# Reshaping an antibody against an ATP synthase subunit domain

Our target is a Microgenomates group protein containing the N-terminal domain of the ATP synthase F1 delta/epsilon subunit. The site we are looking at spans several strands and their neighbouring loops, mixing hydrophobic and charged side chains.

Here is the target: MISTLHVNIKAKDRIIYEGDVTAVTSFNDIGLFDILPLHENFISIVKNKVILHKNDAQREFKIEAGVLKVRDNKVNIYIGH

And here is our starting antibody Fv: VH: EVKLLESGGGLVKPGGSLKLSCTASGISISNYVLSWVRQIPEKRLEWVASILNKGNSYYPDSVAGRFTISRDNVRNILYLQMSSLRSEDTALYYCARGLLLGYWGQGTLVTVSS VL: DIVMTQAAFSNPVTLGTSASISCRSTKSNDKGEFSNPVYWYLQKPGQSPQLLIYQNSNRFSGVPNRFSSSGSGTDFTLRISRVEAEDVGVYYCAQNSVRSGTFGGGTKLEIK

Backbone model:
């Protein structure tokens, strides 16, 4: 069983998603990247999609652009709209 | 640009051992899921092993107990230690990066034969 | 376990026309908000596999828009409009991620 990390996706003052997942996948200018539990501190631009993983099950959120921040086993994603 | 290059394949006798390497360039592997996938030429692809950023590893029953995936984040290298090899393990072995298997190496051929 | 089934060969197609490649799975791709999406990979002759489609219908970076994927439940289709010579290869459908990934047996695209 993979441990989880807490994800919060926000647009302005609206919560798009909040919950525990096993991984987050998104895109930056370099390409695809994944965030797994206990990831080091990290800040990145995100674009295109945010994909949430609960083990093998997945859910996508279409986005234009945003900022992703990883700290203390939490992923905060701020979308520009 | 991310590049993955496998090495260490070769001919080995049944029951023998072999250690494959996958060298990554253009990005650090330390925060990524890494996988090995194998293929009998022009036949199906088969997932063989994955390792998470914190070292947790996963295997299908066909190789569990015989194969060990590991990583050296300092040298930026992924490994597959194979033991108790069987003729059925003969395949082209690819390394791949990410949960979506978005980046693949070129493969290294392992032949298990008398 | 998930079983994904593909025919070994497509119906041969003339360059510039459309091709369809079918895949069937024992696992639905669309139940619930979290589901098990279908992925498509292409292996060109002499090359390693490359990701074409992720999350059922999204084209990966650099994939031309003549590639599309459709289907829901357990029956899936990759469609290639205006087939080009560079599209020759073996197309694999897949479900799952790196912990229990399952690939179909692959379908070779034939051109005539």

Numbering runs sequentially along each chain, without a standard antibody scheme. Every structure, and every gain, loss or tie, is a computed estimate rather than a measurement. Each candidate is built on the best design so far and compared with it.

## Asparagine in place of heavy-chain Val33 and Tyr58

Heavy-chain Val33, in CDR-H1, rests against the target's Leu36, while heavy-chain Tyr58, in CDR-H2, only grazes the target's Ile2. With both swaps, the candidate is predicted to rank alongside the starting design as a binder.

The first contact fades and the second disappears, though heavy-chain Tyr32 now meets the target's Asp34. The old contacts may be minor, or their loss offset. We keep neither swap.

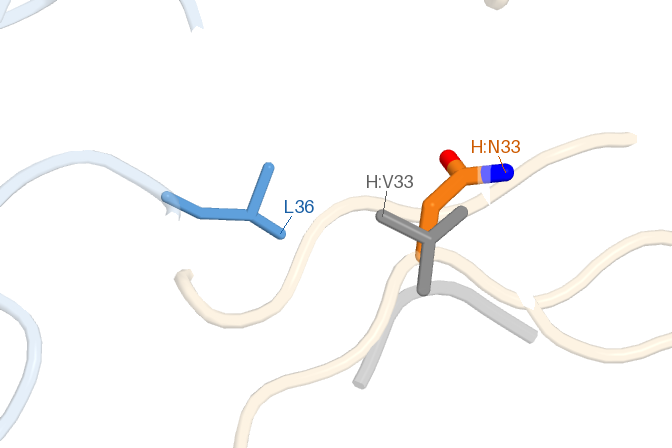
Asparagine in place of heavy-chain Val33 near the target's Leu36, with the old side chain gray, the new one orange and the target blue. Only one of the repeated predictions is pictured each time, with dashes for its possible hydrogen bonds; the text goes by what most predictions agree on, which may be fewer bonds.

## Tyrosine in place of heavy-chain Leu52, proline in place of light-chain Asn36

Heavy-chain Leu52, in CDR-H2, touches the target's Ile2. Light-chain Asn36, in CDR-L1, hydrogen-bonds to the backbone of the target's Asp56. For this pair, we compute weaker binding.

The tyrosine reaches the target's Leu36 instead, and the proline only brushes its Asp56 and Ala57. Proline's rigid ring may suit this loop poorly, but we cannot separate the swaps here. Both are dropped.

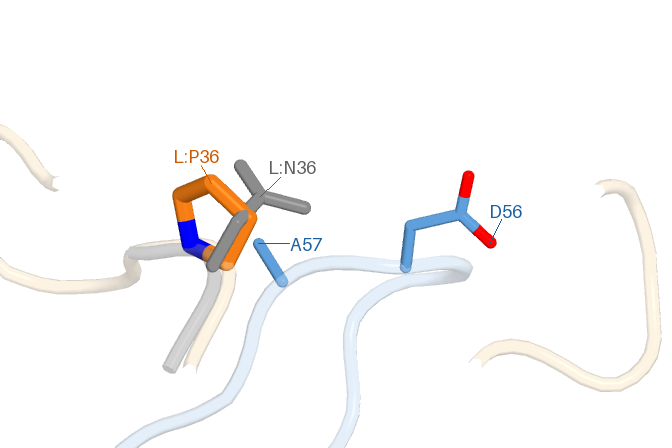
Proline in place of light-chain Asn36, with the target's Asp56 and Ala57.

## Leucine in place of heavy-chain Lys54, arginine in place of heavy-chain Tyr103

Heavy-chain Lys54 lies against the target's Leu38, and heavy-chain Tyr103, in CDR-H3, hydrogen-bonds to the backbone of the target's Leu32. These swaps leave the predicted hold looser.

The leucine preserves the packing, but the arginine finds no steady partner. The lost hydrogen bond is a plausible cause, and we discard the pair.

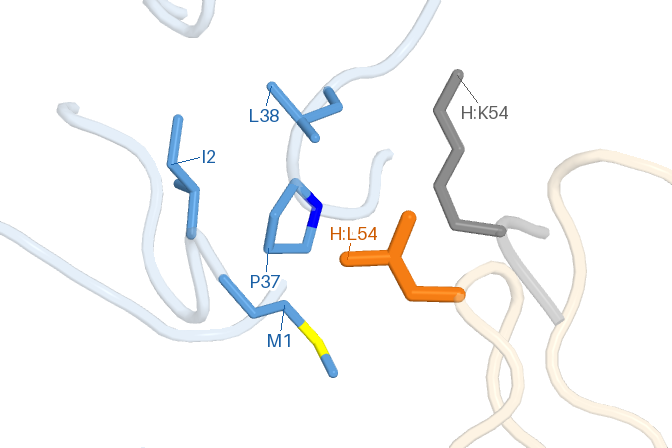
Leucine in place of heavy-chain Lys54, with the target's Met1, Ile2, Pro37 and Leu38.

## Glutamine in place of heavy-chain Leu99, asparagine in place of light-chain Gln55

Heavy-chain Leu99, in CDR-H3, sits against the target's Asp34 and His53, with a backbone hydrogen bond to that aspartate. Light-chain Gln55, in CDR-L2, touches the target's Ile51 and Glu60 and hydrogen-bonds to its Gln58. This candidate is expected to rank below the best design so far, and is set aside.

The glutamine keeps the leucine's contacts and adds the target's Ala23. The shorter asparagine bonds to the target's Gln58 and Glu60 but leaves its Ile51. Heavy-chain Val33 and Leu100 also lose packing, so added polar contact may not repay lost hydrophobic contact.

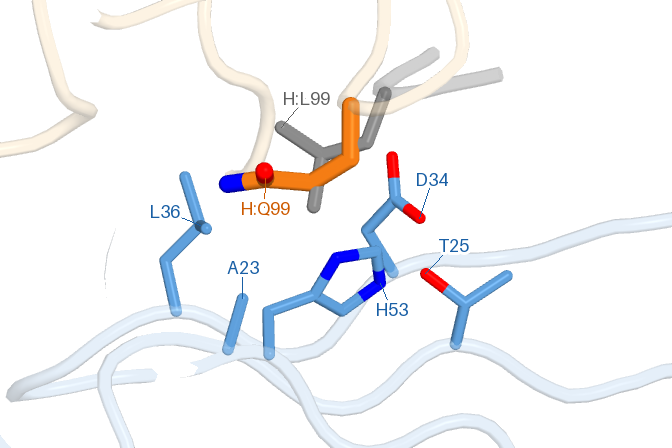
Glutamine in place of heavy-chain Leu99, with the target's Ala23, Thr25, Asp34, Leu36 and His53.

## Alanine in place of heavy-chain Leu100

Heavy-chain Leu100, in CDR-H3, nestles against the target's Thr25 and Leu32. Computed binding for the alanine is far weaker.

The model can no longer place the antibody with confidence. A methyl group presumably cannot cover the surface that leucine fills, which suggests a hydrophobic anchor. The leucine stays.

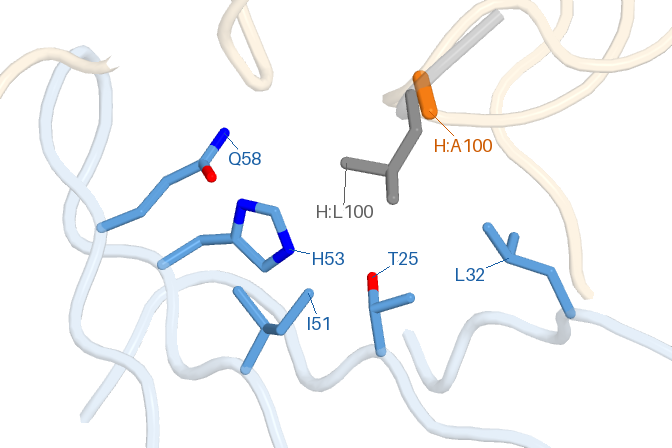
Alanine in place of heavy-chain Leu100, with the target's Thr25, Leu32, Ile51, His53 and Gln58.

## Tyrosine in place of heavy-chain Leu52, serine in place of light-chain Asp30

Again, heavy-chain Leu52 starts out touching the target's Ile2. Light-chain Asp30, in CDR-L1, has no steady contact. Together, the swaps tighten the predicted hold, and we carry both forward.

The tyrosine settles on the target's Leu36, a reasonable partner for a ring. The serine makes no steady contact, though removing a negative charge may help near an acidic site. Neither earns sole credit, but the earlier loss with this tyrosine now points toward the proline.

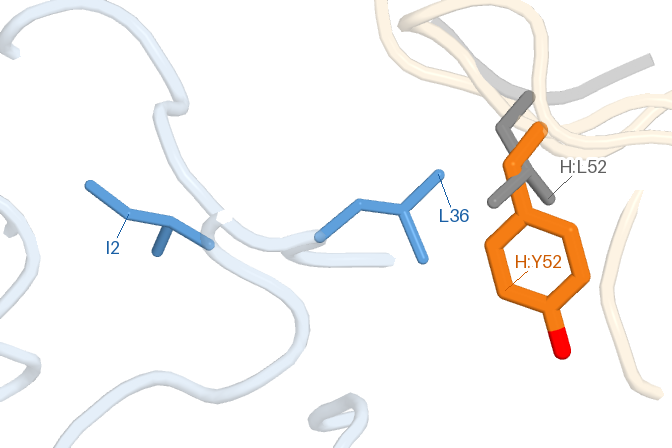
Tyrosine in place of heavy-chain Leu52, with the target's Ile2 and Leu36.

## Alanine in place of light-chain Ser97, threonine in place of light-chain Arg99

In CDR-L3, light-chain Ser97 hydrogen-bonds to the target's Asp56, and light-chain Arg99 to its Asn55. With these swaps, the candidate is predicted to bind less well than the best design so far.

Alanine loses the contact, while threonine bonds to the target's Asp56. That new bond apparently cannot make up for removing a hydroxyl and a positive charge near the carboxylate. We keep neither.

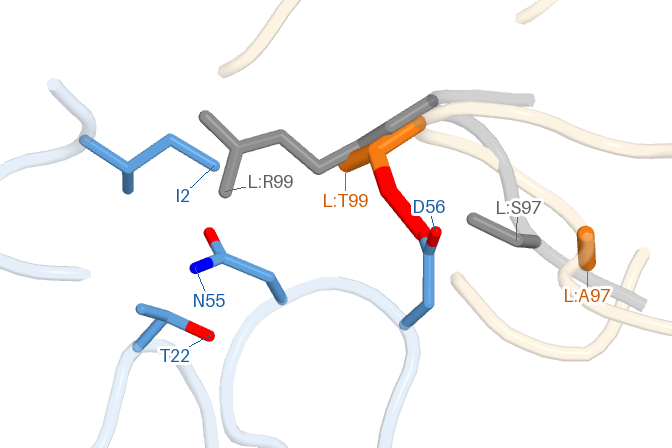
Alanine in place of light-chain Ser97 and threonine in place of light-chain Arg99, with the target's Ile2, Thr22, Asn55 and Asp56.

## Phenylalanine in place of heavy-chain Asn31, histidine in place of light-chain Asn36

Heavy-chain Asn31, in CDR-H1, touches the target's His39 and hydrogen-bonds to its Glu40. Light-chain Asn36 bonds to the backbone of the target's Asp56. We compute essentially unaltered binding.

Both swaps trade hydrogen bonds for packing: phenylalanine against the target's His39 and Glu40, histidine against its Asp56 and Ala57. Their effects could be small or could cancel. The pair is not adopted.

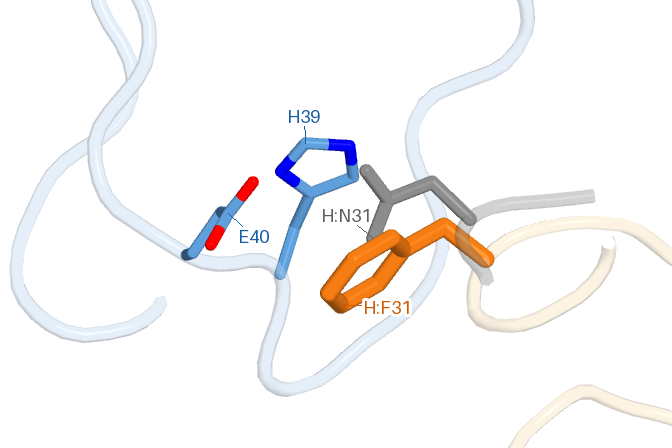
Phenylalanine in place of heavy-chain Asn31, with the target's His39 and Glu40.

## Phenylalanine in place of heavy-chain Leu99, glutamate in place of light-chain Arg99

Heavy-chain Leu99 contacts the target's Asp34 and His53, and light-chain Arg99 its Asn55. These swaps leave the predicted hold far looser, and both go.

The phenylalanine keeps the backbone bond and lies against the target's Ala23, Leu36 and His53, while heavy-chain Val33 loses its packing. The glutamate contacts the target's Asn55 and Asp56. Crowding by the ring, repulsion between carboxylates, or both could outweigh these contacts.

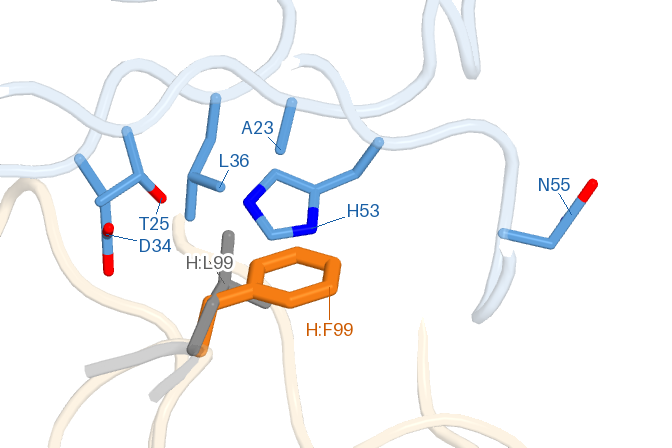
Phenylalanine in place of heavy-chain Leu99, with the target's Ala23, Thr25, Asp34, Leu36, His53 and Asn55.

## Glycine in place of heavy-chain Lys54, arginine in place of light-chain Ser35

Heavy-chain Lys54 rests on the target's Leu38, and light-chain Ser35 pairs backbone to backbone with the target's Gln58. This candidate is expected to rank far below the best design so far as a binder.

The arginine keeps the backbone bond, but the glycine loses its contact, and heavy-chain Asn31 and Asn53 each lose one too. A floppier CDR-H2 or an awkwardly bulky arginine might be responsible. We drop both.

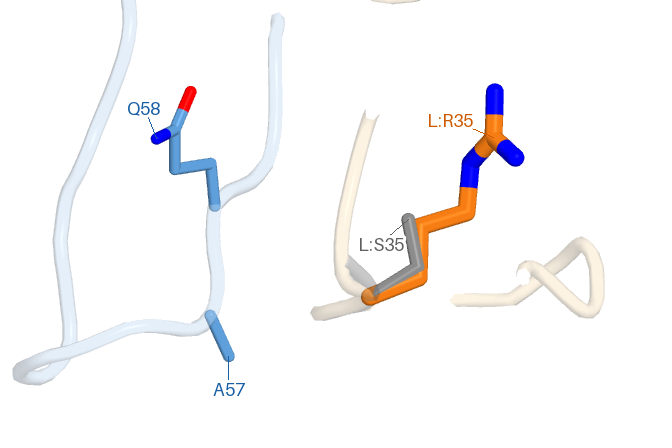
Arginine in place of light-chain Ser35, with the target's Ala57 and Gln58.

## Histidine in place of light-chain Asn36

This time the asparagine that bonds to the backbone of the target's Asp56 changes alone. Computed binding is tighter, so the histidine carries forward.

Its ring lies against the target's Asp56 and Ala57, and heavy-chain Leu100 gains contact with the target's Ile51. Packing seems worth more here than the old hydrogen bond, provided the side chain fits, as proline apparently does not.

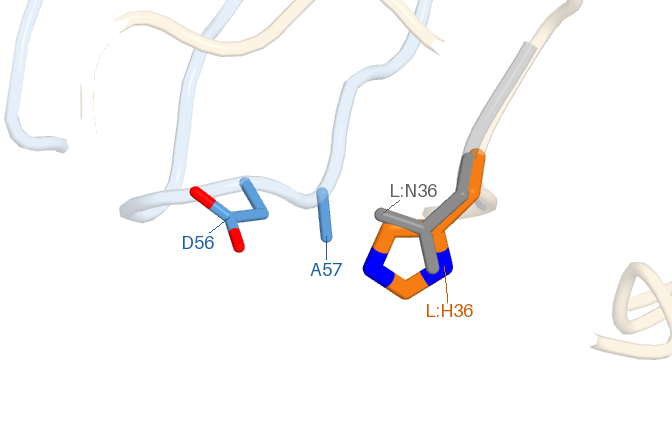
Histidine in place of light-chain Asn36, with the target's Asp56 and Ala57.

## Asparagine in place of light-chain His36, arginine in place of light-chain Ser97

Light-chain His36 covers the target's Asp56 and Ala57, and light-chain Ser97 hydrogen-bonds to that aspartate. The swaps loosen the predicted hold, and we keep neither.

Asparagine recovers its backbone bond, while arginine only skims the target's Asp56 and Gln58, forming no salt bridge. Undoing the histidine could explain the loss by itself.

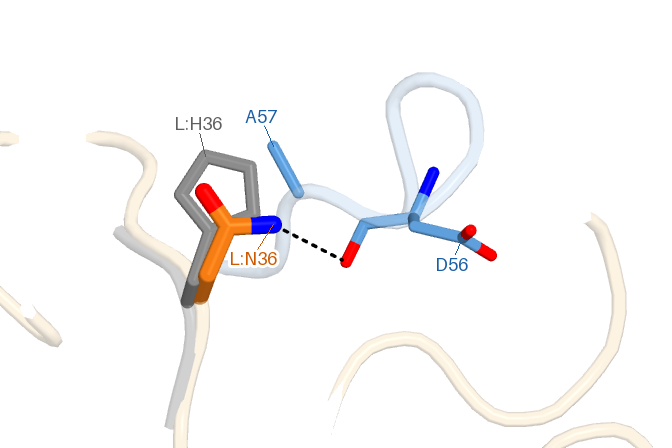
Asparagine in place of light-chain His36, with the target's Asp56 and Ala57.

## Phenylalanine in place of heavy-chain Asn31, leucine in place of light-chain Asn96

Heavy-chain Asn31 contacts the target's His39 and Glu40. Light-chain Asn96, in CDR-L3, bonds through its backbone to the target's Gln58. This candidate is predicted to rank above the best design so far as a binder, and takes its place.

The phenylalanine makes only glancing contact, and the leucine keeps the backbone bond. Elsewhere, light-chain Lys27 gains a salt bridge to the target's Asp56, light-chain Val98 meets its His53, and heavy-chain Tyr103 bonds to its Leu32 backbone. The benefit may be indirect, and we cannot assign it to either swap.

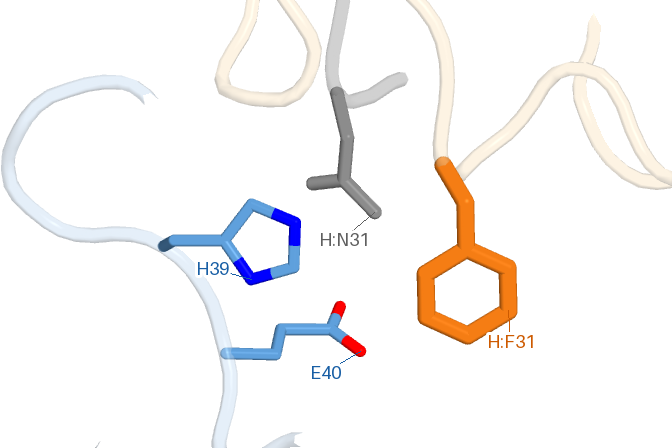
Phenylalanine in place of heavy-chain Asn31, with the target's His39 and Glu40.

## Aspartate in place of heavy-chain Asn53, serine in place of light-chain Gly101

Heavy-chain Asn53 now hydrogen-bonds to the target's His39, while light-chain Gly101, in CDR-L3, has no steady contact. For this pair, we compute weaker binding.

The aspartate loses that bond, and the serine finds no partner. Heavy-chain Tyr103 and light-chain Lys27 also let go of the target. Either swap could be disturbing the fit, and both are discarded.

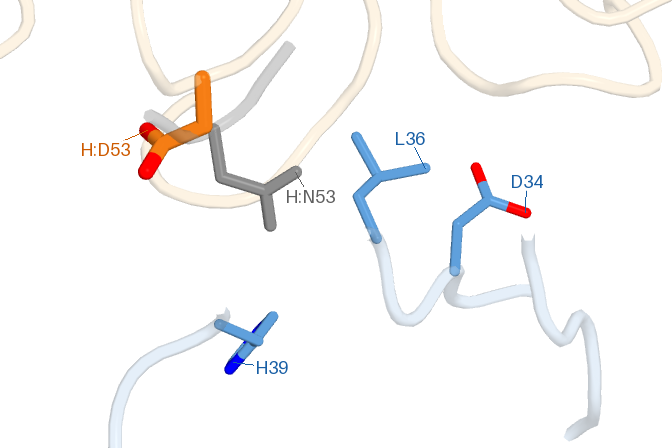
Aspartate in place of heavy-chain Asn53, with the target's Asp34, Leu36 and His39.

## Serine in place of light-chain Gly101

Now this glycine, with no steady target contact, changes alone. The serine leaves the predicted hold looser, so glycine stays.

The contacts do not explain this; perhaps the loop needs glycine's backbone freedom. It also means we cannot pin the previous loss on the aspartate.

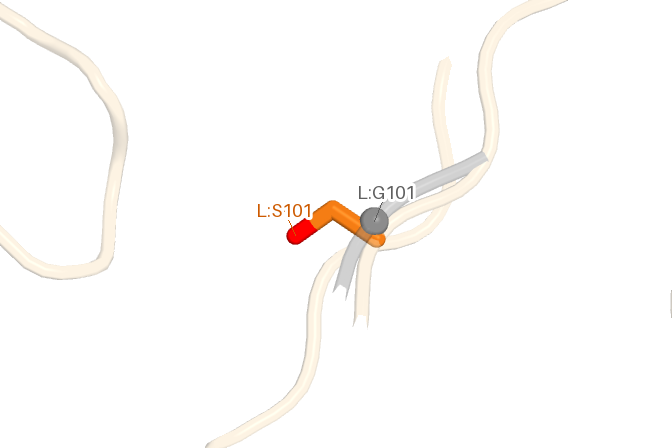
Serine in place of light-chain Gly101, with no target residue close enough to draw.

## Glutamine in place of heavy-chain Tyr32

Heavy-chain Tyr32, in CDR-H1, lightly brushes the target's Ile30, Leu32 and Phe33. With glutamine, the candidate is expected to bind about as well as the best design so far.

The glutamine has no steady contact, while heavy-chain Phe31 now rests on the target's His39. The tyrosine seems to contribute little, but we retain it.

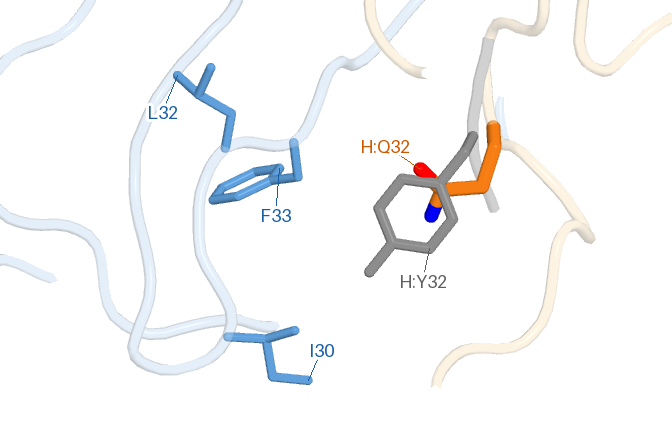
Glutamine in place of heavy-chain Tyr32, with the target's Ile30, Leu32 and Phe33.

## The overall best design

The best design carries heavy-chain Phe31 and Tyr52 with light-chain Ser30, His36 and Leu96. It is predicted to bind far better than the start, with a confidently modelled interface.

Here is its sequence: VH: EVKLLESGGGLVKPGGSLKLSCTASGISISFYVLSWVRQIPEKRLEWVASIYNKGNSYYPDSVAGRFTISRDNVRNILYLQMSSLRSEDTALYYCARGLLLGYWGQGTLVTVSS VL: DIVMTQAAFSNPVTLGTSASISCRSTKSNSKGEFSHPVYWYLQKPGQSPQLLIYQNSNRFSGVPNRFSSSGSGTDFTLRISRVEAEDVGVYYCAQLSVRSGTFGGGTKLEIK

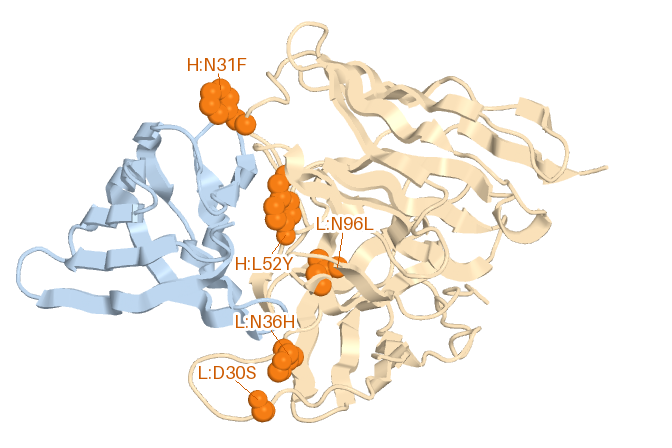
The whole final complex, with the target pale blue, the binder pale orange and side chains that differ from the start as orange spheres.

## What this target wants

The predictions favor a hydrophobic centre. Heavy-chain Leu100, against the target's Thr25 and Leu32, is the clearest anchor, with heavy-chain Leu99 and Tyr103 alongside. Heavy-chain Val33 and Tyr52 cover the target's Leu36, and heavy-chain Lys54 reaches its Leu38.

Around the target's Asp56 to Gln58, they favor histidine at light-chain 36, a small serine at light-chain 97 and backbone hydrogen bonds from light-chain 35 and 96. Light-chain Phe34, Tyr54 and Phe60 supply aromatic packing, and light-chain Lys27 and Glu33 pair with the target's Asp56 and Arg59, though none of these five is tested by a swap.

Single swaps argue against shrinking heavy-chain Leu100 to alanine or giving light-chain Gly101 a serine side chain. Paired swaps, less conclusively, warn against proline at light-chain 36 and against replacing heavy-chain Leu99, Lys54 or Tyr103, or light-chain Arg99, especially with an acid near the target's Asp56.